Side-chain swaps in a minibinder against a DUF1905 protein

The starting design is a helical minibinder of 94 residues, modelled against strands and loops of a DUF1905 domain-containing protein from Micrococcales.

Target: MRYRFESELRRWEARVHDDWYFVELPPEASAEIHEWADALPRAGFGAVKVVARVGGTRWSTSIFPSGAGTYSLVVGARVRRAEGLEPGALVPAEIELVG

Starting design: SRLAEIDRQLERLGEIIRRLMRRHPERGRIYRILAAQRRLLVERRRFFNGEQLRELQRFVEELEIAEEQEMDSAQAIFFAIELQKLLKAVEANQ

Predicted starting complex, target first:
């Protein structure tokens, strides 16, 4: 299954500082993914393996449930640099569930 | 005692972090954050309540599972985020 969405690139505010950035998946997609993932063997903290794509960059990663009932996708420095992403930008993204 | 169990779990956490740093030096920034958070919890171990001890126990168990399952860098970041939540909760008891 594939999900296409657009979400704001947000910075995670760590107590011990590092510059981690992520996008939230839409609530509807998150609910579908959660239901799909309930049929899988349990993974640490409910991680779901995906292939992500932003622009011309594809990579394998995991998404994680946030405290708000949505999944978060970490967007690493390599992807941000390759795609010219800045904090606060709307990021068109696609994920494909790996299962 | 509760304090002895907290100390045991924090020592287990330290052992796991050291293994992760050895196996994945390219993720050292992430694991150094986990290590720093652990040190802050050690300093505050007397402020844990029973619920927070259970949260620490679960965190350590989940981290061991993820370590055995070839944890990726996104998972490592999420563990750091989750440990920060526990640290803030323990600090609220000071």
């Amino acid at each position: 299954m594939r999900y296409r969405f657009e979400s704001e690139l947000r910075r995670w505010e760590a107590r011990v500082h590092d510059d981690w950035y992520f996008v939230e998946l839409p609530p509807e997609a998150s609910a579908e993914i959660h239901e799909w993932a309930d049929a899988l063997p349990r993974a640490g903290f409910g991680a779901v393996k995906v292939v992500a794509r932003v622009g011309g960059t594809r990579w394998s990663t995991s998404i994680f449930p946030s405290g708000a009932g949505t999944y978060s996708l970490v967007v690493g420095a390599r992807v941000r640099r390759a795609e010219g992403l800045e904090p606060g930008a709307l990021v068109p993204a696609e994920i494909e569930l790996v299962g | 005692s509760r304090l002895a169990e907290i100390d045991r779990q924090l020592e287990r956490l330290g052992e796991i972090i050291r293994r992760l740093m050895r196996r994945h030096p390219e993720r050292g920034r992430i694991y150094r954050i986990l290590a720093a958070q652990r040190r802050l919890l050690v300093e505050r171990r007397r402020f844990f309540n029973g619920e927070q001890l259970r949260e620490l126990q679960r965190f350590v168990e989940e981290l061991e599972i993820a370590e055995e399952q070839e944890m990726d860098s996104a998972q490592a970041i999420f563990f750091a985020i989750e440990l920060q939540k526990l640290l803030k909760a323990v600090e609220a008891n000071q």

The binder's fourth helix supplies much of the interface: Ile77 rests on target Trp20 and Val74, Phe78 on target Phe45 and Phe64, and Ile81 on target Trp12. Around them, binder Arg29, Glu62 and Glu91 form salt bridges with target Asp18, Arg42 and Arg15, respectively.

Every structure and outcome here comes from computation, with nothing measured at the bench. Each design is built on the current lead, the best so far, which at first is the starting design. All swaps are in the binder.

1. Do Ile81Leu and Gln84Phe make this a weaker binder? Result: No, predicted binding is about the same, and the starting design stays. On helix 4, Leu81 keeps target Trp12 and adds Trp20. Phe84 still lies against target Ala14 and Arg15 but gives up Trp12 and glutamine's hydrogen bond to the Arg15 backbone. Gains and losses may cancel.

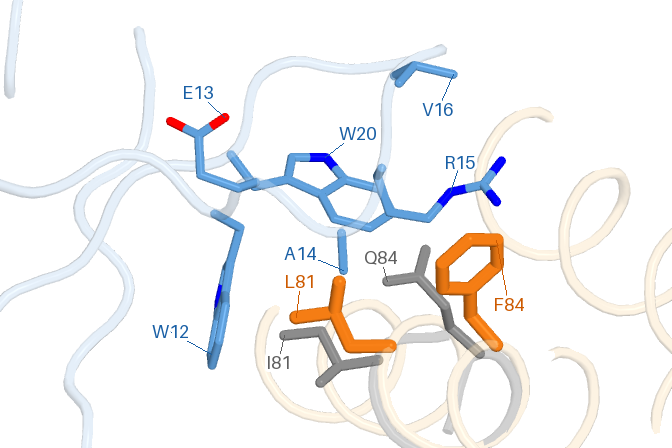
Gln84Phe and Ile81Leu near target Trp12, Arg15 and Trp20, with old side chains gray, new ones orange and target residues blue. Here and below, any dashes link polar atoms that lie close in one sampled model; a bond that most other predictions lack is treated as absent in the text.

2. Plainly, do Phe59His, Ile77Lys and Leu87Asn help or harm? Result: Neither, really, in the prediction, so none is kept. His59 on helix 3 only grazes target Phe45, Lys77 holds target Trp20 but loses Val74, and Asn87 has no lasting contact. Binder Leu63 and Ile65 settle onto the target's Phe45 loop, perhaps compensating.

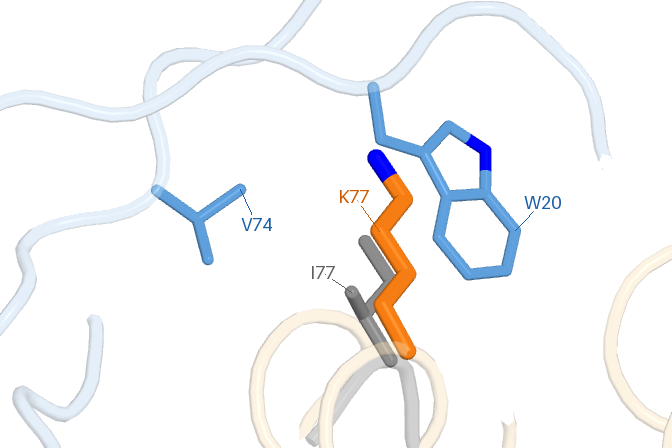
Ile77Lys beside target Trp20 and Val74.

3. Does the design with Ile30Trp and Ala74Tyr bind more tightly than the current lead? Result: No; predicted binding is weaker. Trp30 on helix 2 hardly reaches target Trp20, where isoleucine sat snugly. Tyr74 on helix 4 leaves target Val74 for Trp59 and Thr61. Large rings may fit poorly at one or both sites.

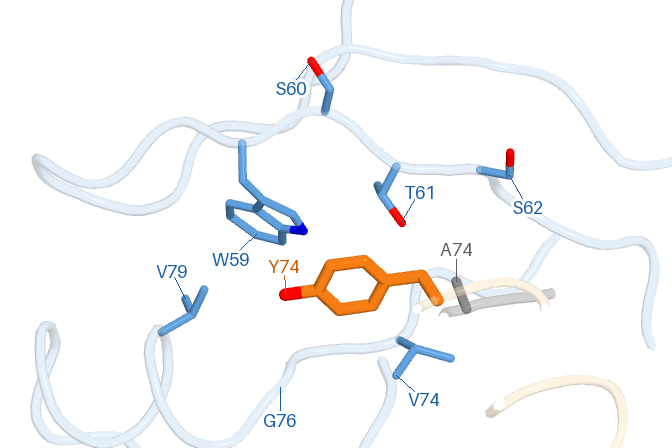
Ala74Tyr with target Trp59, Thr61 and Val74.

4. What do Phe78Met, Phe79Arg and Ala80Met mean for binding? Result: Reduced binding, as modelled. All three keep their partners, while Met78 adds target Pro65 and Met80 adds target Trp12. The cost may lie on helix 3, where Phe59 leaves target Phe45 and Glu62 loses its bonds to target Arg42 and the Phe45 backbone.

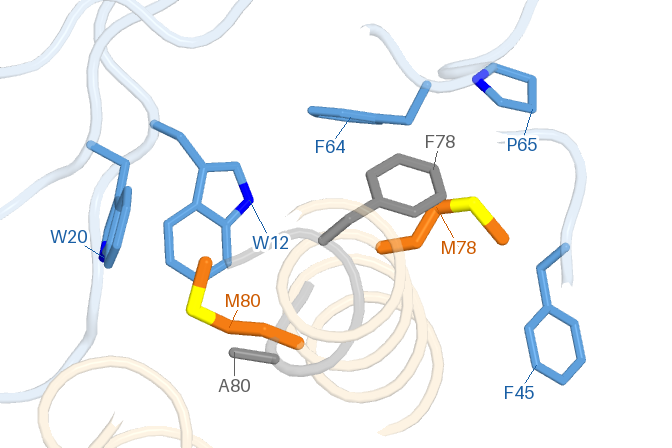
Phe78Met and Ala80Met among target Trp12, Trp20, Phe45, Phe64 and Pro65.

5. Could Ile33Asn, Phe78Gln and Glu82Pro give the target a stronger partner? Result: No, a far weaker one is predicted. Asn33 and Gln78 gain hydrogen bonds to the target backbone, at Val16 and Ser62, but let go of the rings of target Trp20 and Phe45, respectively. Pro82 touches target Phe45 and Phe64, yet proline may strain helix 4.

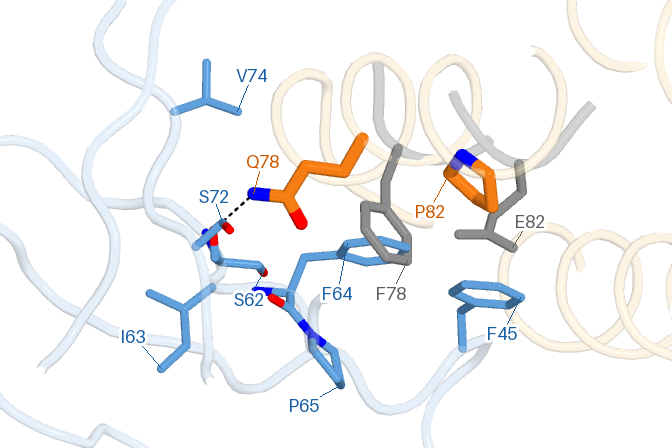
Phe78Gln and Glu82Pro near target Phe45, Ser62 and Phe64.

6. Should Phe78Tyr, Ala80Asn and Ile81Met count as a gain of binding? Result: Yes, the design gains predicted binding and becomes the current lead, carrying all three swaps forward. Tyr78 keeps a ring against target Phe45 and Phe64, Asn80 stays on target Trp20, and flexible Met81 spans target Trp12 and Phe64. A closer fit to these aromatics may outweigh the lost salt bridge from binder Glu62 to target Arg42, though no single swap can claim the credit.

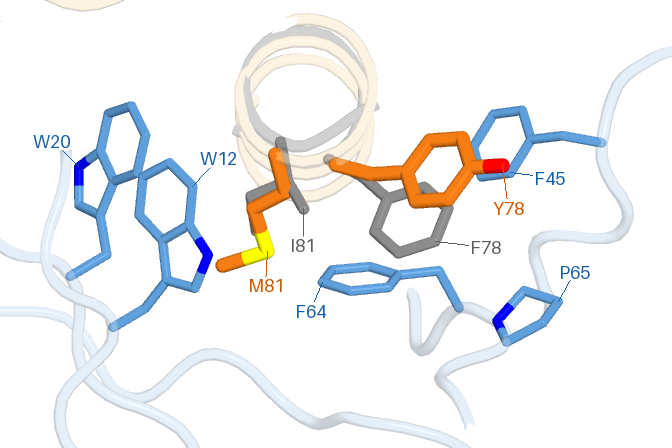
Phe78Tyr and Ile81Met with target Trp12, Phe45 and Phe64.

7. Do Leu40Lys, Phe79His and Leu87Tyr weaken the binder? Result: Yes, it is predicted to be weaker. His79 still meets target Phe45, but neither Lys40 on helix 2 nor Tyr87 on helix 4 keeps a stable contact. Both leucines reached target Arg15, Leu40 only lightly, so reduced packing on that loop may contribute.

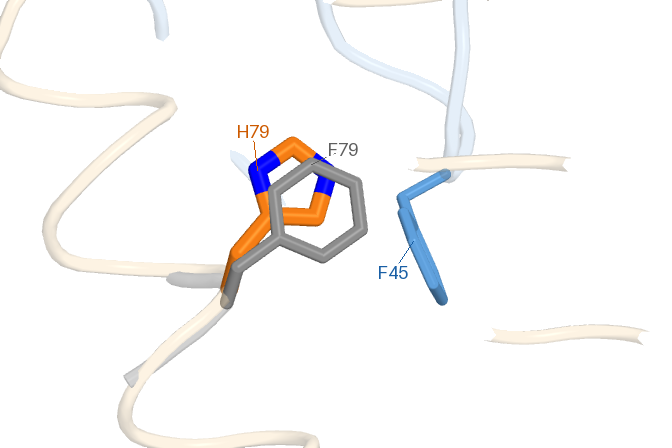
Phe79His beside target Phe45.

8. Do Arg23Glu and Lys88Glu help or harm? Result: They harm predicted binding. Neither position, on helices 1 and 4, holds the target before or after, so direct contacts offer no explanation. Elsewhere, binder Gln75 slips off target Phe45 and binder Met81 off target Phe64, although other contacts form.

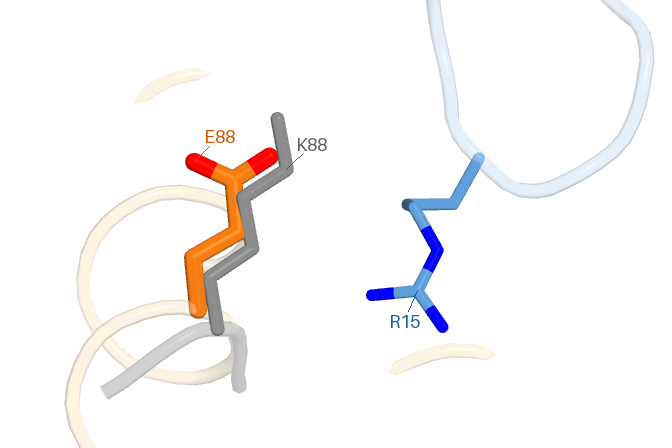
Lys88Glu with target Arg15.

9. Do Ile33Val, Arg44Tyr and Met81Arg make binding tighter than in the current lead? Result: No, computed binding is essentially unchanged, and the swaps are dropped. Val33 retains target Trp20, and Tyr44 removes a positive charge near target Arg15. Arg81 keeps target Trp12 and Phe64 and hydrogen-bonds to target Ser72, suggesting that its long chain can stand in for methionine.

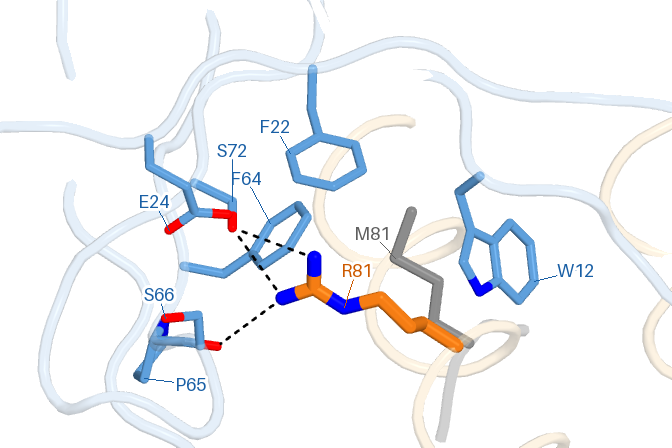
Met81Arg among target Trp12, Phe64 and Ser72.

10. What is the consequence of Glu62Tyr, Ile77Phe and Asn80Met? Result: Greatly reduced binding is predicted. In the current lead, Glu62 brushes target Phe45, while Ile77 and Asn80 share target Trp20. The new design cannot be placed reliably on the target, so its contacts are unknown and crowding by larger side chains is only a guess.

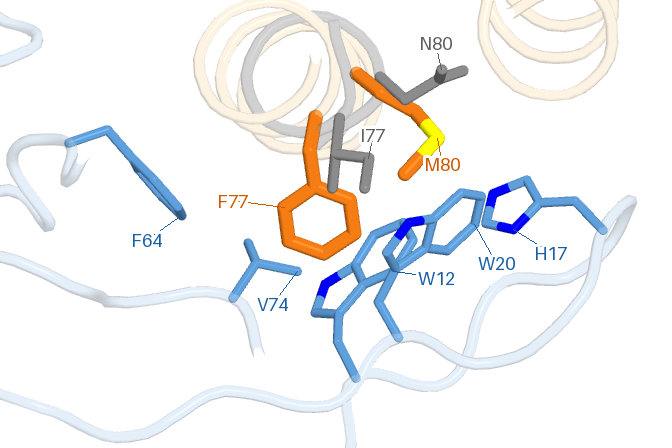
Ile77Phe and Asn80Met with target Trp12, Trp20 and Val74.

11. Might Ile77Tyr and Met81Phe offer the target a stronger partner? Result: No, a much weaker one, as computed. Both rings keep the old contacts, with Tyr77 adding target Phe64 and Phe81 adding target Trp20. However, binder Asp72 loses its hydrogen bond to the target Ser62 backbone, and binder Gln84 leaves target Ala14. Extra bulk in the middle may unseat the contacts on either side.

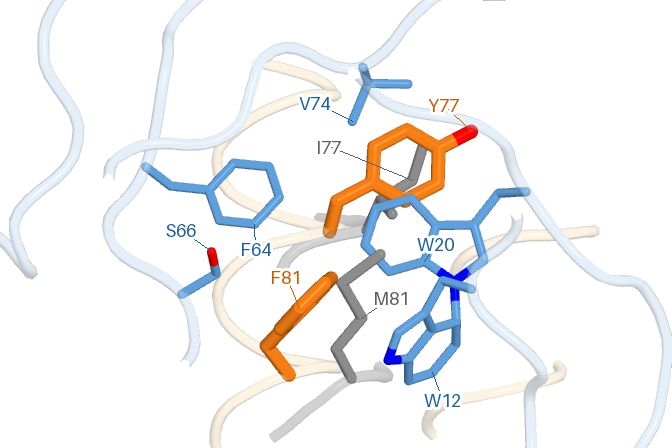
Met81Phe and Ile77Tyr among target Trp12, Trp20, Phe64 and Val74.

12. Do Arg29Gly, Ile30Val and Glu62Gly amount to a gain of binding? Result: No, the predicted loss is large. Gly29 gives up the salt bridge to target Asp18, Val30 rests on target Trp20, and position 62 still only skims target Phe45. The missing charge pair may matter, and the glycines could also loosen helices 2 and 3.

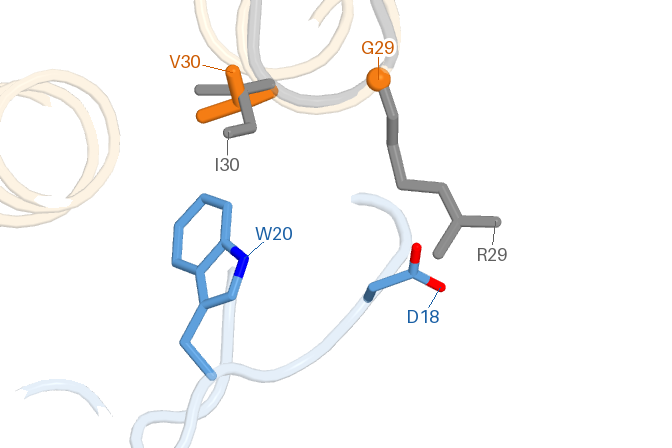
Arg29Gly and Ile30Val near target Asp18 and Trp20.

13. Is the binder weaker with Arg29Phe and Glu62Tyr? Result: Yes, far weaker in the prediction. No trustworthy arrangement of the complex emerges, though phenylalanine clearly cannot replace arginine's salt bridge to target Asp18. Glu62Tyr, beside target Phe45, also appears in the similarly unplaceable design 10, which casts suspicion on it without isolating it.

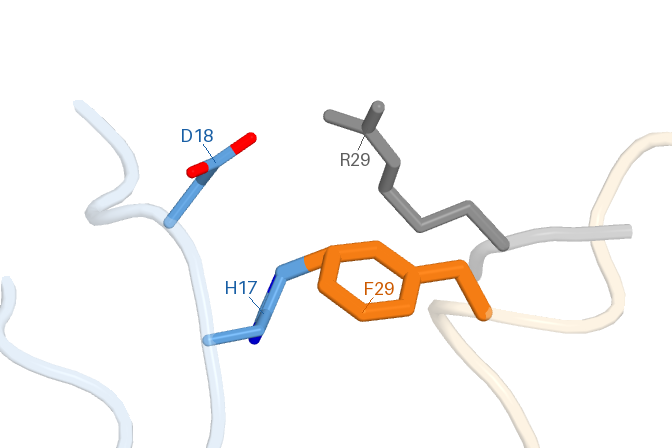
Arg29Phe with target His17 and Asp18.

14. Are Tyr78Leu and Glu91Tyr a help or a harm? Result: A harm to modelled binding. Leu78 still touches target Phe45 and Phe64, but has no ring to offer them. Tyr91, late in helix 4, replaces the salt bridge to target Arg15 with simple packing. Either change could be responsible.

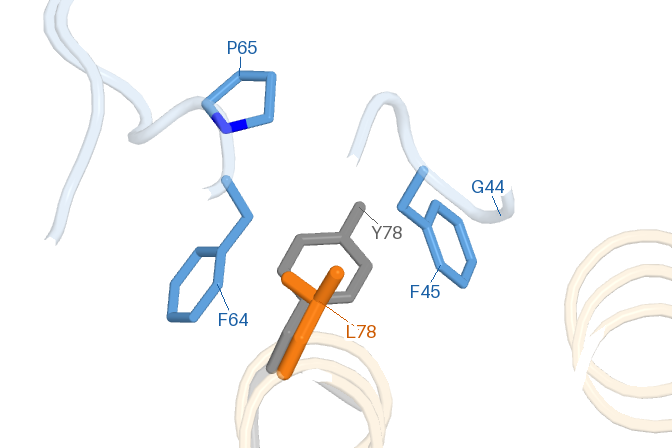
Tyr78Leu beside target Phe45, Phe64 and Pro65.

15. Does the design with Arg29Lys and Gln84Phe hold the target more tightly? Result: No; it is expected to bind more weakly. Lys29 preserves the salt bridge to target Asp18. Phe84 keeps only target Ala14, losing glutamine's packing on Trp12 and Arg15 and its hydrogen bonds to the Glu13 and Arg15 backbone. That is a plausible cause, although design 1 tolerates Gln84Phe in different company.

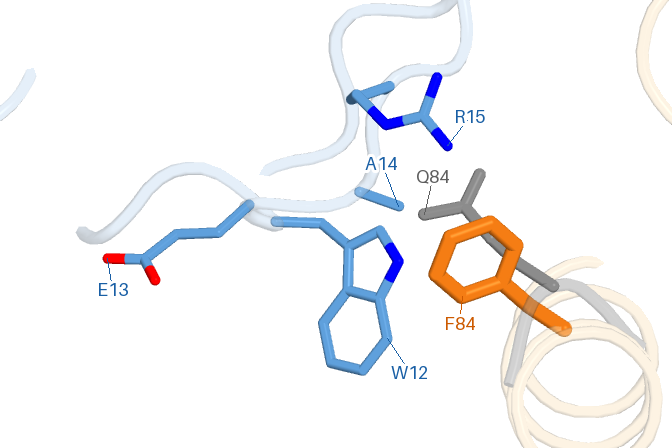
Gln84Phe with target Trp12, Glu13, Ala14 and Arg15.

16. How would you sum up the effect of Arg29His and Arg44Glu? Result: Reduced binding, by prediction. Shorter, mostly neutral His29 loses target Asp18. Glu44 removes the like-charge pairing with target Arg15 but forms no lasting salt bridge, so it apparently offers little in exchange.

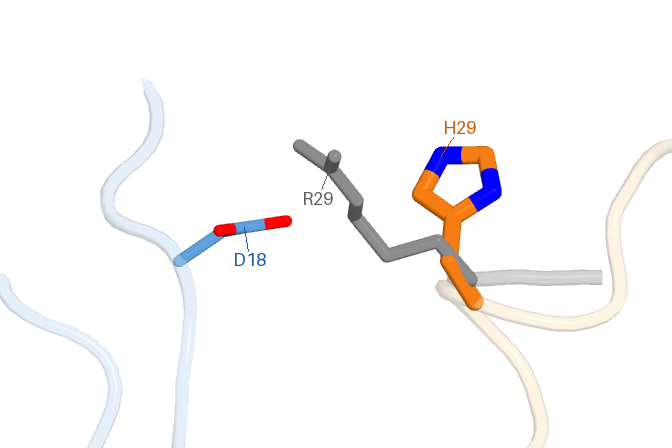
Arg29His near target Asp18.

17. Would Arg29Glu, Ile77Glu and Met81Phe give the target a stronger partner? Result: No, the modelled partner is far weaker. Glu29 faces target Asp18 with the same charge, and Glu77 scarcely meets target Trp20 and Val74, a greasy patch that probably suits a carboxylate poorly. Phe81 keeps target Trp12 and trades Phe64 for Trp20.

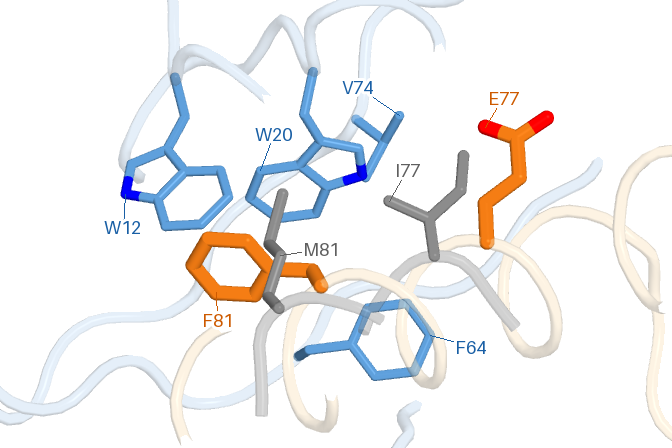
Met81Phe and Ile77Glu among target Trp12, Trp20, Phe64 and Val74.

18. Should Gln75Gly and Phe79Met be considered a gain of binding? Result: Yes, predicted binding improves, and this design becomes the current lead. On helix 4, Gly75 gives up target Phe45 and Ala47 and just brushes Phe64, while Met79 stays on target Phe45. Binder Phe59 returns to that ring, and binder Ile33 regains target Val16 and Asp18. Less bulk may let the neighbouring helices settle closer, but the two swaps are not tested separately.

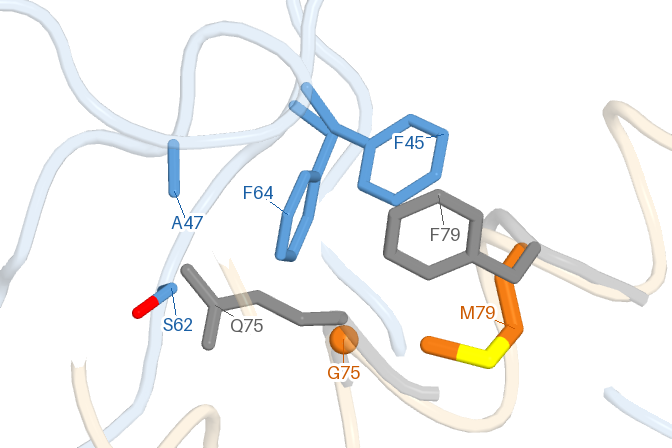
Gln75Gly and Phe79Met with target Phe45, Ala47 and Phe64.

Design 18 is the best overall, with a confidently modelled interface and predicted binding far better than at the start. It carries Phe78Tyr, Ala80Asn and Ile81Met from design 6, plus Gln75Gly and Phe79Met.

Final design: SRLAEIDRQLERLGEIIRRLMRRHPERGRIYRILAAQRRLLVERRRFFNGEQLRELQRFVEELEIAEEQEMDSAGAIYMNMELQKLLKAVEANQ

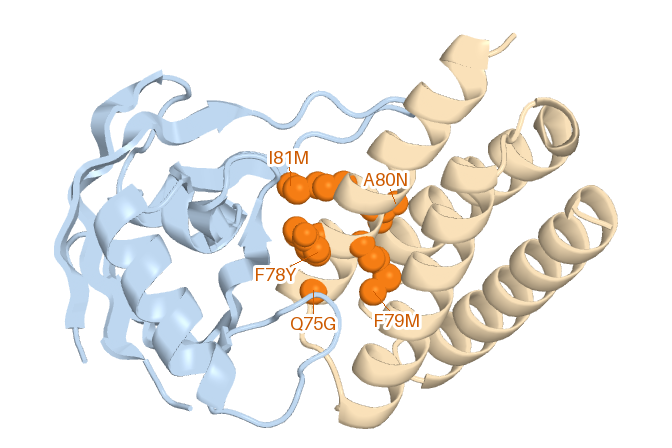
The whole final complex, with the target pale blue, the binder pale orange and side chains that differ from the start as orange spheres.

So what does this target want? Because swaps come in groups, the preference at each position is an inference. The predictions favor a fourth helix fitted to the target's aromatic residues: an aromatic Tyr78 against target Phe45, Phe64 and Pro65, a compact Ile77 on target Trp20 and Val74, a modest Asn80 on target Trp12 and Trp20, and flexible methionines at 79 and 81 on target Phe45 and Trp12, respectively. Binder position 75 can be as small as glycine.

Around that centre, they favor polar anchors: Arg29 paired with target Asp18, Glu62 with target Arg42, Glu91 with target Arg15, Asp72 with target Ser62, and Gln84 with the backbone of target Glu13 and Arg15. They disfavor designs that replace Arg29, remove the ring at 78, put a ring or an acid at 77, or place phenylalanine at 81, tyrosine at 62 or proline at 82. Above all, the predictions favor central packing that leaves the surrounding anchors in place.